The target is a glutathione-specific gamma-glutamylcyclotransferase from Alphaproteobacteria, possibly a single domain of it. The site consists mostly of loops, with a few helical residues, and mixes charged side chains with nonpolar patches.

Target sequence: MKDWSQTLTPPEGQDFWVFGYGSLIWNPGFPHVEVRSGFLEGYHRHFCVYSHRYRGTPDCPGLVLGLDQGGSCEGLVFRVPAAEGVEVMQYLDEREMVTGVYLPGWHDVTTETGVVTAITFVADPEHEQYSGRLPREELIQLVVQGRGQRGTCRDYLQNTVHHLEALGLHDPYLAELLREVDARQVSDQ

Starting minibinder, 66 residues: SIEEKLAEMRRLAESKDSPGLHRLALEVYKQIRSSSSYSGEEVASIIQRIDEIFAEMEKKFPVYVN

All structures and binding outcomes here are computed predictions, not measurements. Each mutant carries swaps in the binder and is compared with the working design, the best so far.

## Mutant 1

Problem: Binder Asp17 grazes target Met1, while Pro19, in helix 2, rests on target Val98, Thr99 and Gly100. Does Asp17Ala+Pro19Phe bring about stronger binding?

Solution: No, predicted binding weakens greatly, and no reliable complex emerges. Phenylalanine may fit this target loop poorly, though either swap could be responsible.

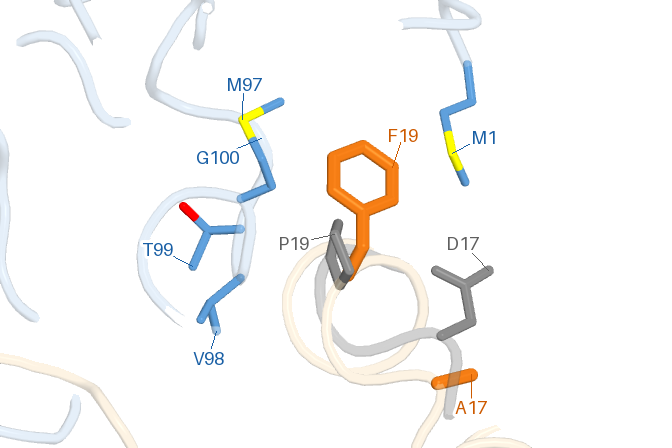
Asp17Ala+Pro19Phe near target Met1 and Met97 to Gly100, with old side chains gray, new ones orange and target residues blue. Each close-up shows one of several predicted models, with close polar atoms joined by dashes; the description keeps to bonds found in a majority of the models.

## Mutant 2

Problem: Tyr64, in the binder's tail, lies against target Arg95 and hydrogen-bonds to it and Asn27. Does Tyr64Trp make the association less stable?

Solution: No, modelled stability is about the same, and the swap is not kept. Tryptophan retains the Arg95 packing without either hydrogen bond, suggesting that the ring matters more than the hydroxyl.

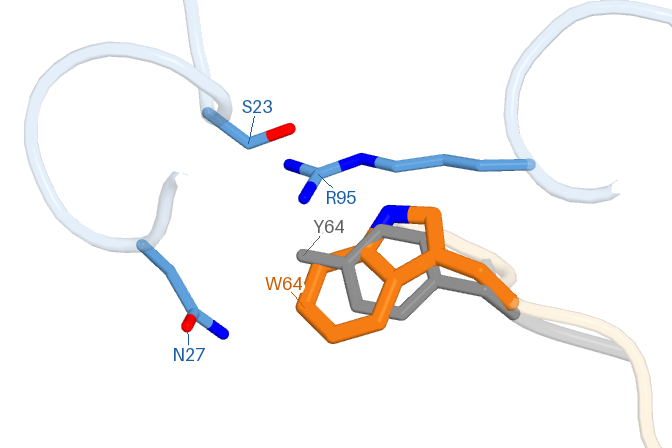
Tyr64Trp beside target Ser23, Asn27 and Arg95.

## Mutant 3

Problem: Binder Tyr29, in helix 2, covers target Pro58, and Phe54, in helix 3, leans on target Arg53. Would you expect Tyr29Gly+Phe54Gln to help engagement?

Solution: No, it is predicted to hinder engagement severely, leaving no dependable pose. Two aromatic surfaces disappear together, and glycine may also loosen the helix.

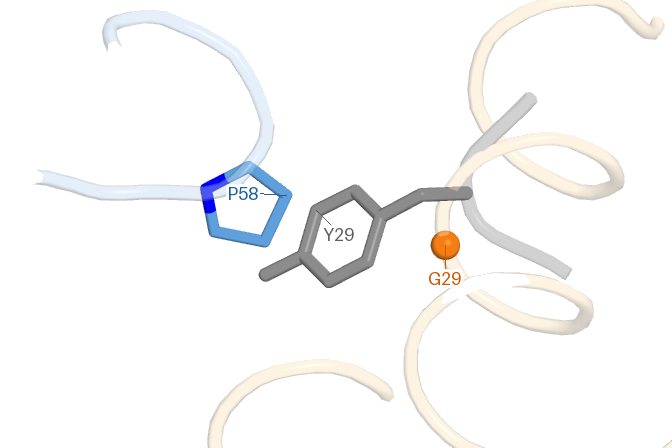
Tyr29Gly opposite target Pro58.

## Mutant 4

Problem: Binder Tyr29 touches target Pro58. In the tail, Val63 contacts target Val98 and hydrogen-bonds through its backbone to target Arg150. With Tyr29Phe+Val63Trp, would the binder hold on more firmly?

Solution: No, about as firmly in the model, so the working design stays. Phe29 spans target Pro58 and Asp59, while Trp63 meets target Tyr91, Glu94 and Arg95. Binder Tyr64 takes over Val63's contacts, but binder Lys16 loses its salt bridge to target Glu94. Gains and losses seem to cancel.

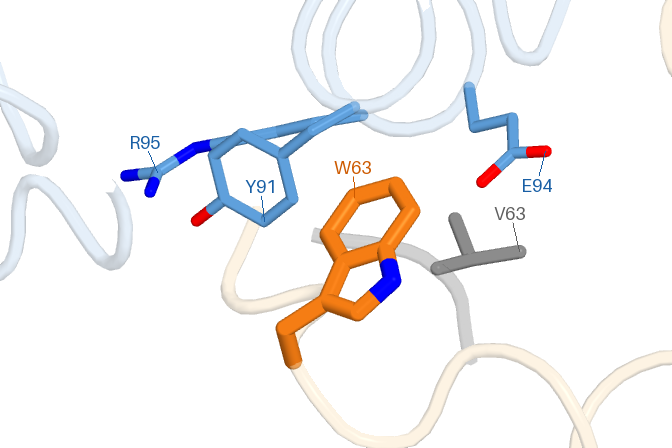
Val63Trp near target Tyr91, Glu94 and Arg95, with the old binder overlaid on the new pose.

## Mutant 5

Problem: Binder Leu26, in helix 2, nestles against target His52 and Pro58, and Glu58, in helix 3, hydrogen-bonds to target Tyr54. Where does Leu26Phe+Glu58Met stand against the working design?

Solution: Far behind in predicted binding, with no trustworthy placement. The ring may crowd leucine's niche, and methionine is a poor substitute for a hydrogen-bonding carboxylate.

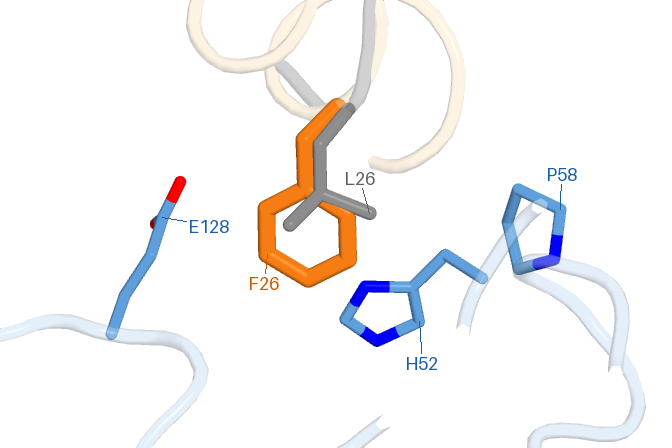
Leu26Phe overlaid on the earlier pose, near target His52, Pro58 and Glu128.

## Mutant 6

Problem: Binder Pro19 lies along target Val98 to Gly100, and Leu26 against target His52 and Pro58. In what direction, if any, would Pro19Leu+Leu26Tyr move binding?

Solution: Downward, by prediction. Leu19 keeps only target Thr99, Tyr26 trades target Pro58 for Glu128, and binder Arg33 loses its salt bridge to target Asp59. The larger side chains may displace helix 2.

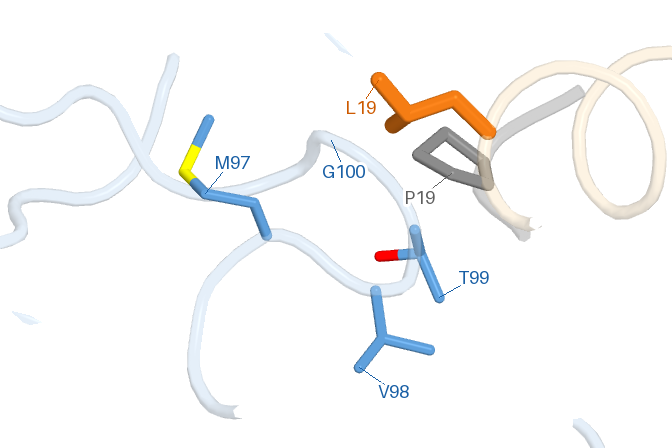
Pro19Leu beside target Met97 to Gly100.

## Mutant 7

Problem: Binder Ala55, in helix 3, has no steady partner. Terminal Asn66 touches target Tyr156 and makes a backbone hydrogen bond to target Arg55. Does Ala55Asp+Asn66Asp strengthen binding?

Solution: Yes, stronger binding is predicted, and both swaps enter the working design. Asp55 forms a salt bridge with target Arg53, as binder Asp51 already does. Asp66 keeps the old contacts and adds packing and a hydrogen bond with target Ser23. Acids plausibly suit this arginine-rich surface, though neither swap can claim the gain alone.

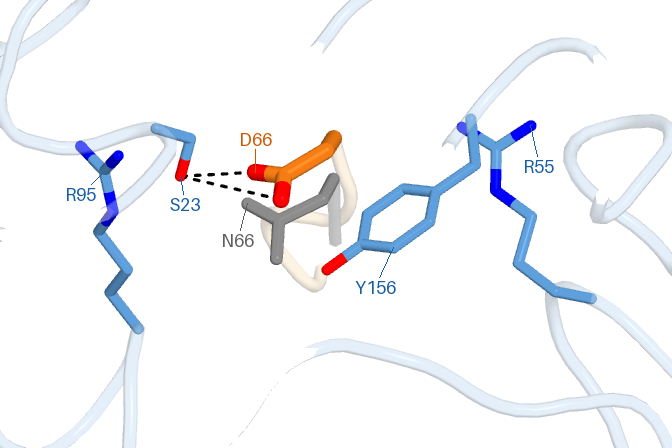
Asn66Asp among target Ser23, Arg55, Arg95 and Tyr156.

## Mutant 8

Problem: Binder Arg33, in helix 2, pairs with target Asp59. Binder Glu58 now forms a salt bridge with target Arg53 besides contacting Tyr54. Does Arg33Trp+Glu58Phe destabilize the association?

Solution: Yes, the computed association is far less stable, with no convincing pose. Neither aromatic replacement can form a salt bridge, and their bulk may add to the cost.

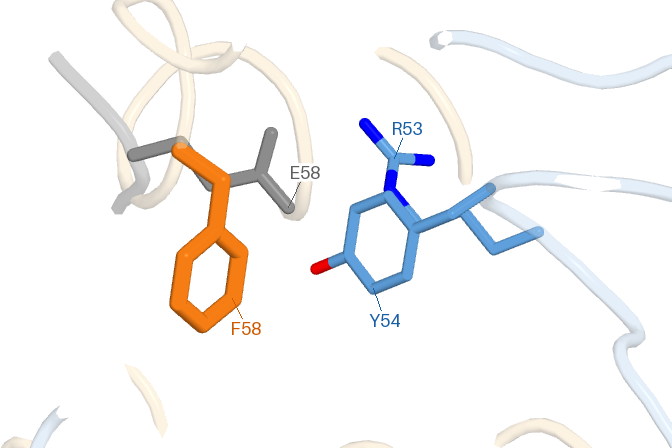
Glu58Phe overlaid on the earlier pose, beside target Arg53 and Tyr54.

## Mutant 9

Problem: Binder loop residue Asp17 brushes target Met1, and Tyr29 sits on target Pro58. Would you expect Asp17Asn+Tyr29Trp to help engagement?

Solution: No, predicted engagement seems unaffected, and neither swap is kept. Asn17 remains peripheral, Trp29 extends to target Asp59, and binder Leu26 picks up target Pro58. Position 29 apparently accepts various aromatic rings.

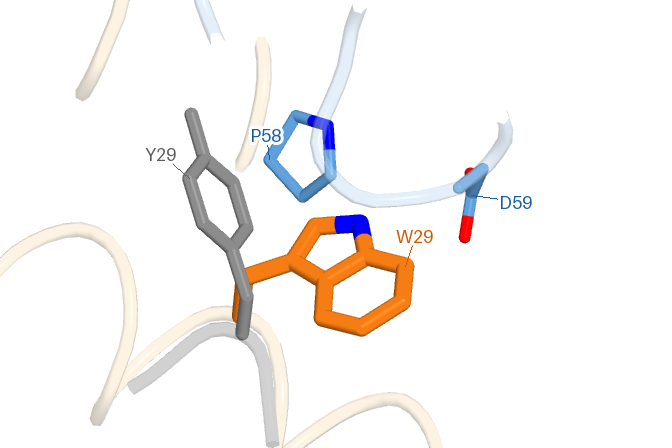
Tyr29Trp beside target Pro58 and Asp59.

## Mutant 10

Problem: Binder Val63 contacts target Val98 and Arg150, while Asp66 engages target Ser23, Arg55 and Tyr156. Would Val63Ala+Asp66Glu give a firmer hold?

Solution: No, the modelled hold is much less firm. Ala63 has no lasting contact, and Glu66 only skims the surface. Shrinking one side chain while lengthening the other probably unseats the tail.

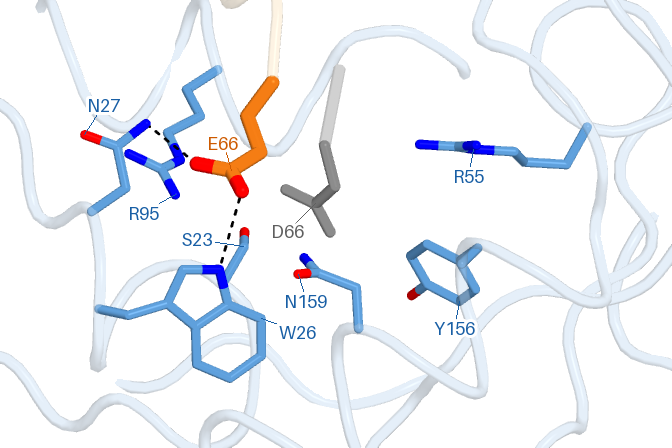
Asp66Glu among target residues including Ser23, Arg55 and Tyr156.

## Mutant 11

Problem: Binder Pro19 meets target Val98 to Gly100, and Glu58 holds target Arg53 and Tyr54. Where does Pro19His+Glu58Phe stand?

Solution: Far behind the working design in predicted binding, and the binder cannot be placed reliably. Losing the carboxylate is a recurring suspect, but histidine may also fit poorly.

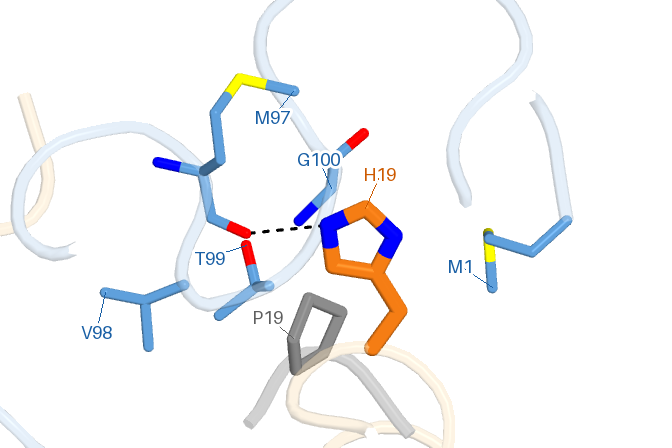
Pro19His near target Met1 and Met97 to Gly100.

## Mutant 12

Problem: Binder Glu41, in helix 3, makes no steady target contact. Which way, if any, would Glu41Ala move binding?

Solution: Predicted binding stays put, as does the working design. Alanine finds no partner either, consistent with a position outside the interface.

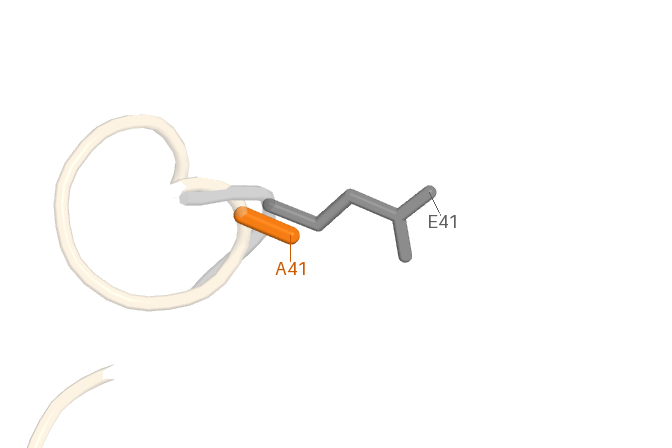
Glu41Ala, with no target residue close enough to draw.

## Mutant 13

Problem: Binder Pro19 presses its ring against target Val98, Thr99 and Gly100. Does Pro19Ser bring about stronger binding?

Solution: No, predicted binding weakens. Serine gains a backbone-to-backbone hydrogen bond with target Val98 but packs only against Thr99. This lone swap suggests that proline's compact, rigid ring is worth more than the added bond.

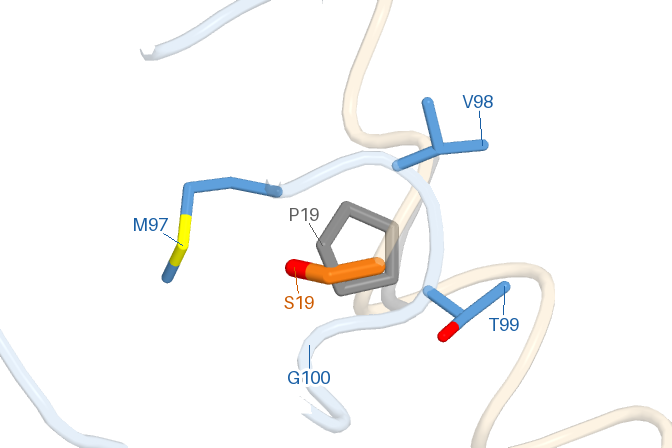
Pro19Ser beside target Met97 to Gly100.

## Mutant 14

Problem: Binder Glu27, in helix 2, lacks a regular partner on the target. Does Glu27Ser make the association less stable?

Solution: No, the modelled association becomes more stable, and Ser27 joins the working design. Serine makes no steady contact either, so the contacts do not explain the gain.

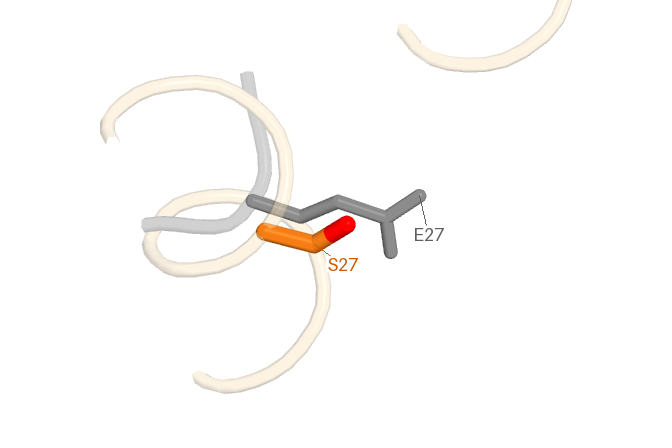
Glu27Ser, with no target residue near enough to show.

## Mutant 15

Problem: Binder Arg33 forms a salt bridge with target Asp59. Binder Tyr64 rests on target Arg95 and hydrogen-bonds to it and Asn27. Would you expect Arg33Leu+Tyr64Phe to help engagement?

Solution: Yes, it is predicted to help, and both swaps are carried forward. Leu33 lies against target Pro58 and Asp59, and Phe64 keeps the Arg95 packing, although binder Asp66 loses target Tyr156. The polar bonds appear dispensable given suitable packing, but each swap's share is unknown.

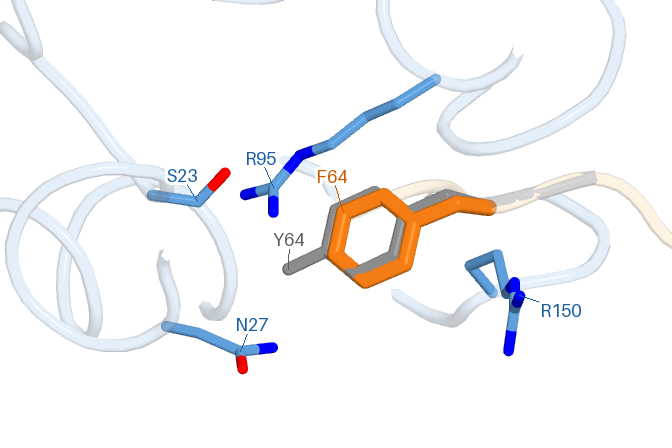
Tyr64Phe among target Ser23, Asn27, Arg95 and Arg150.

## Mutant 16

Problem: Binder Leu26 now touches target His52 and Gln129, and Phe54 flanks target Arg53. With Leu26Ala+Phe54Tyr, would the binder hold on more firmly?

Solution: No, far less firmly by prediction, with no credible pose. Alanine may leave a gap, or the added hydroxyl may be hard to accommodate.

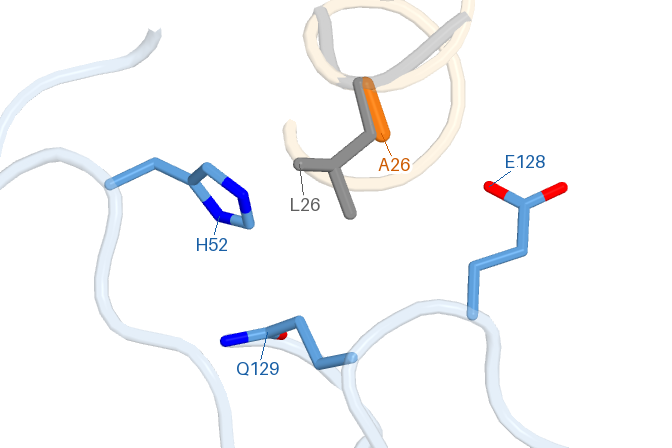
Leu26Ala overlaid on the earlier pose, near target His52, Glu128 and Gln129.

## Mutant 17

Problem: Binder His22, in helix 2, contacts target Val98 and Thr99, while Glu58 spans target Arg53 and Tyr54. Where does His22Tyr+Glu58Asp stand?

Solution: Far behind the working design in computed binding. Tyr22 keeps histidine's partners and adds target Arg53. Asp58 retains the salt bridge but loses target Tyr54, and binder Leu26 and Val63 lose target Gln129 and Val98, respectively. Aspartate may be too short, or tyrosine may shift the binder.

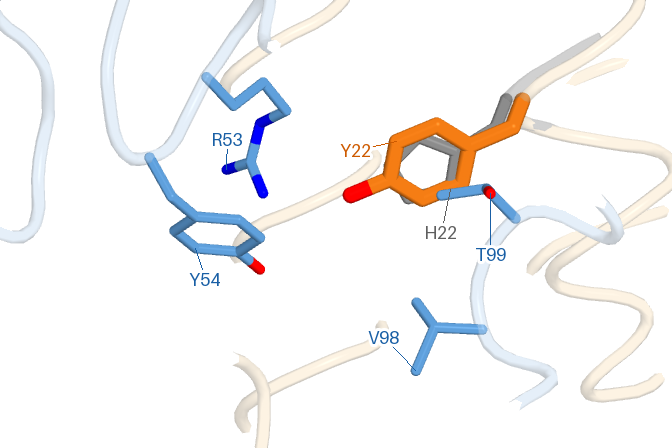
His22Tyr near target Arg53, Tyr54, Val98 and Thr99.

## Mutant 18

Problem: Binder Glu58 engages target Arg53 and Tyr54, and Phe64 rests on target Arg95. In what direction, if any, would Glu58Gln+Phe64Met move binding?

Solution: Sharply downward, by prediction. Both new side chains make only glancing contacts. Binder Val65 replaces Val63 on target Val98, and binder Pro19 regains target Gly100, which apparently cannot offset the lost charge and ring.

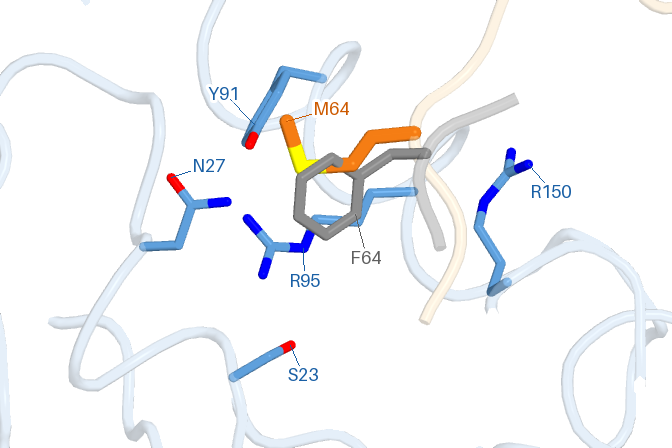
Phe64Met among target Ser23, Asn27, Tyr91, Arg95 and Arg150.

## What the target wants

The best design carries Glu27Ser+Arg33Leu+Ala55Asp+Tyr64Phe+Asn66Asp. Its predicted binding is far better than the starting design's, and its interface is confidently modelled.

Final sequence: SIEEKLAEMRRLAESKDSPGLHRLALSVYKQILSSSSYSGEEVASIIQRIDEIFDEMEKKFPVFVD

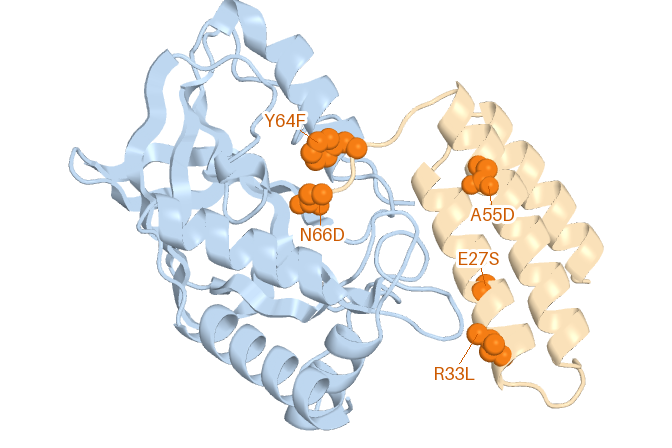
The final complex, with the target pale blue, the binder pale orange and side chains that differ from the start as orange spheres.

On helix 3, the predictions favor an acidic cluster of Asp51, Asp55 and Glu58 around target Arg53, with binder Phe54 alongside. Glutamate at 58 also reaches target Tyr54. Every mutant replacing it fares far worse, though each includes a second swap.

On helix 2, they favor closely fitted packing: Pro19 and His22 at the target's Val98–Thr99 loop, Leu26 at target His52, and an aromatic residue at 29 with Leu33 at target Pro58. Binder Ser27 is favored for no visible reason. Nearby, binder Lys16 pairs with target Glu94 and Ser18 bonds to the target's Val98 backbone, though neither is varied.

In the tail, they favor Val63 on target Val98, an aromatic ring at 64 against target Arg95, and a short acid at 66 beside target Ser23.

Although most of the evidence comes from paired swaps, the predictions advise against replacing binder Pro19, resizing Leu26, neutralizing or shortening Glu58, trimming Val63 while lengthening Asp66, or removing the rings at 29, 54 and 64.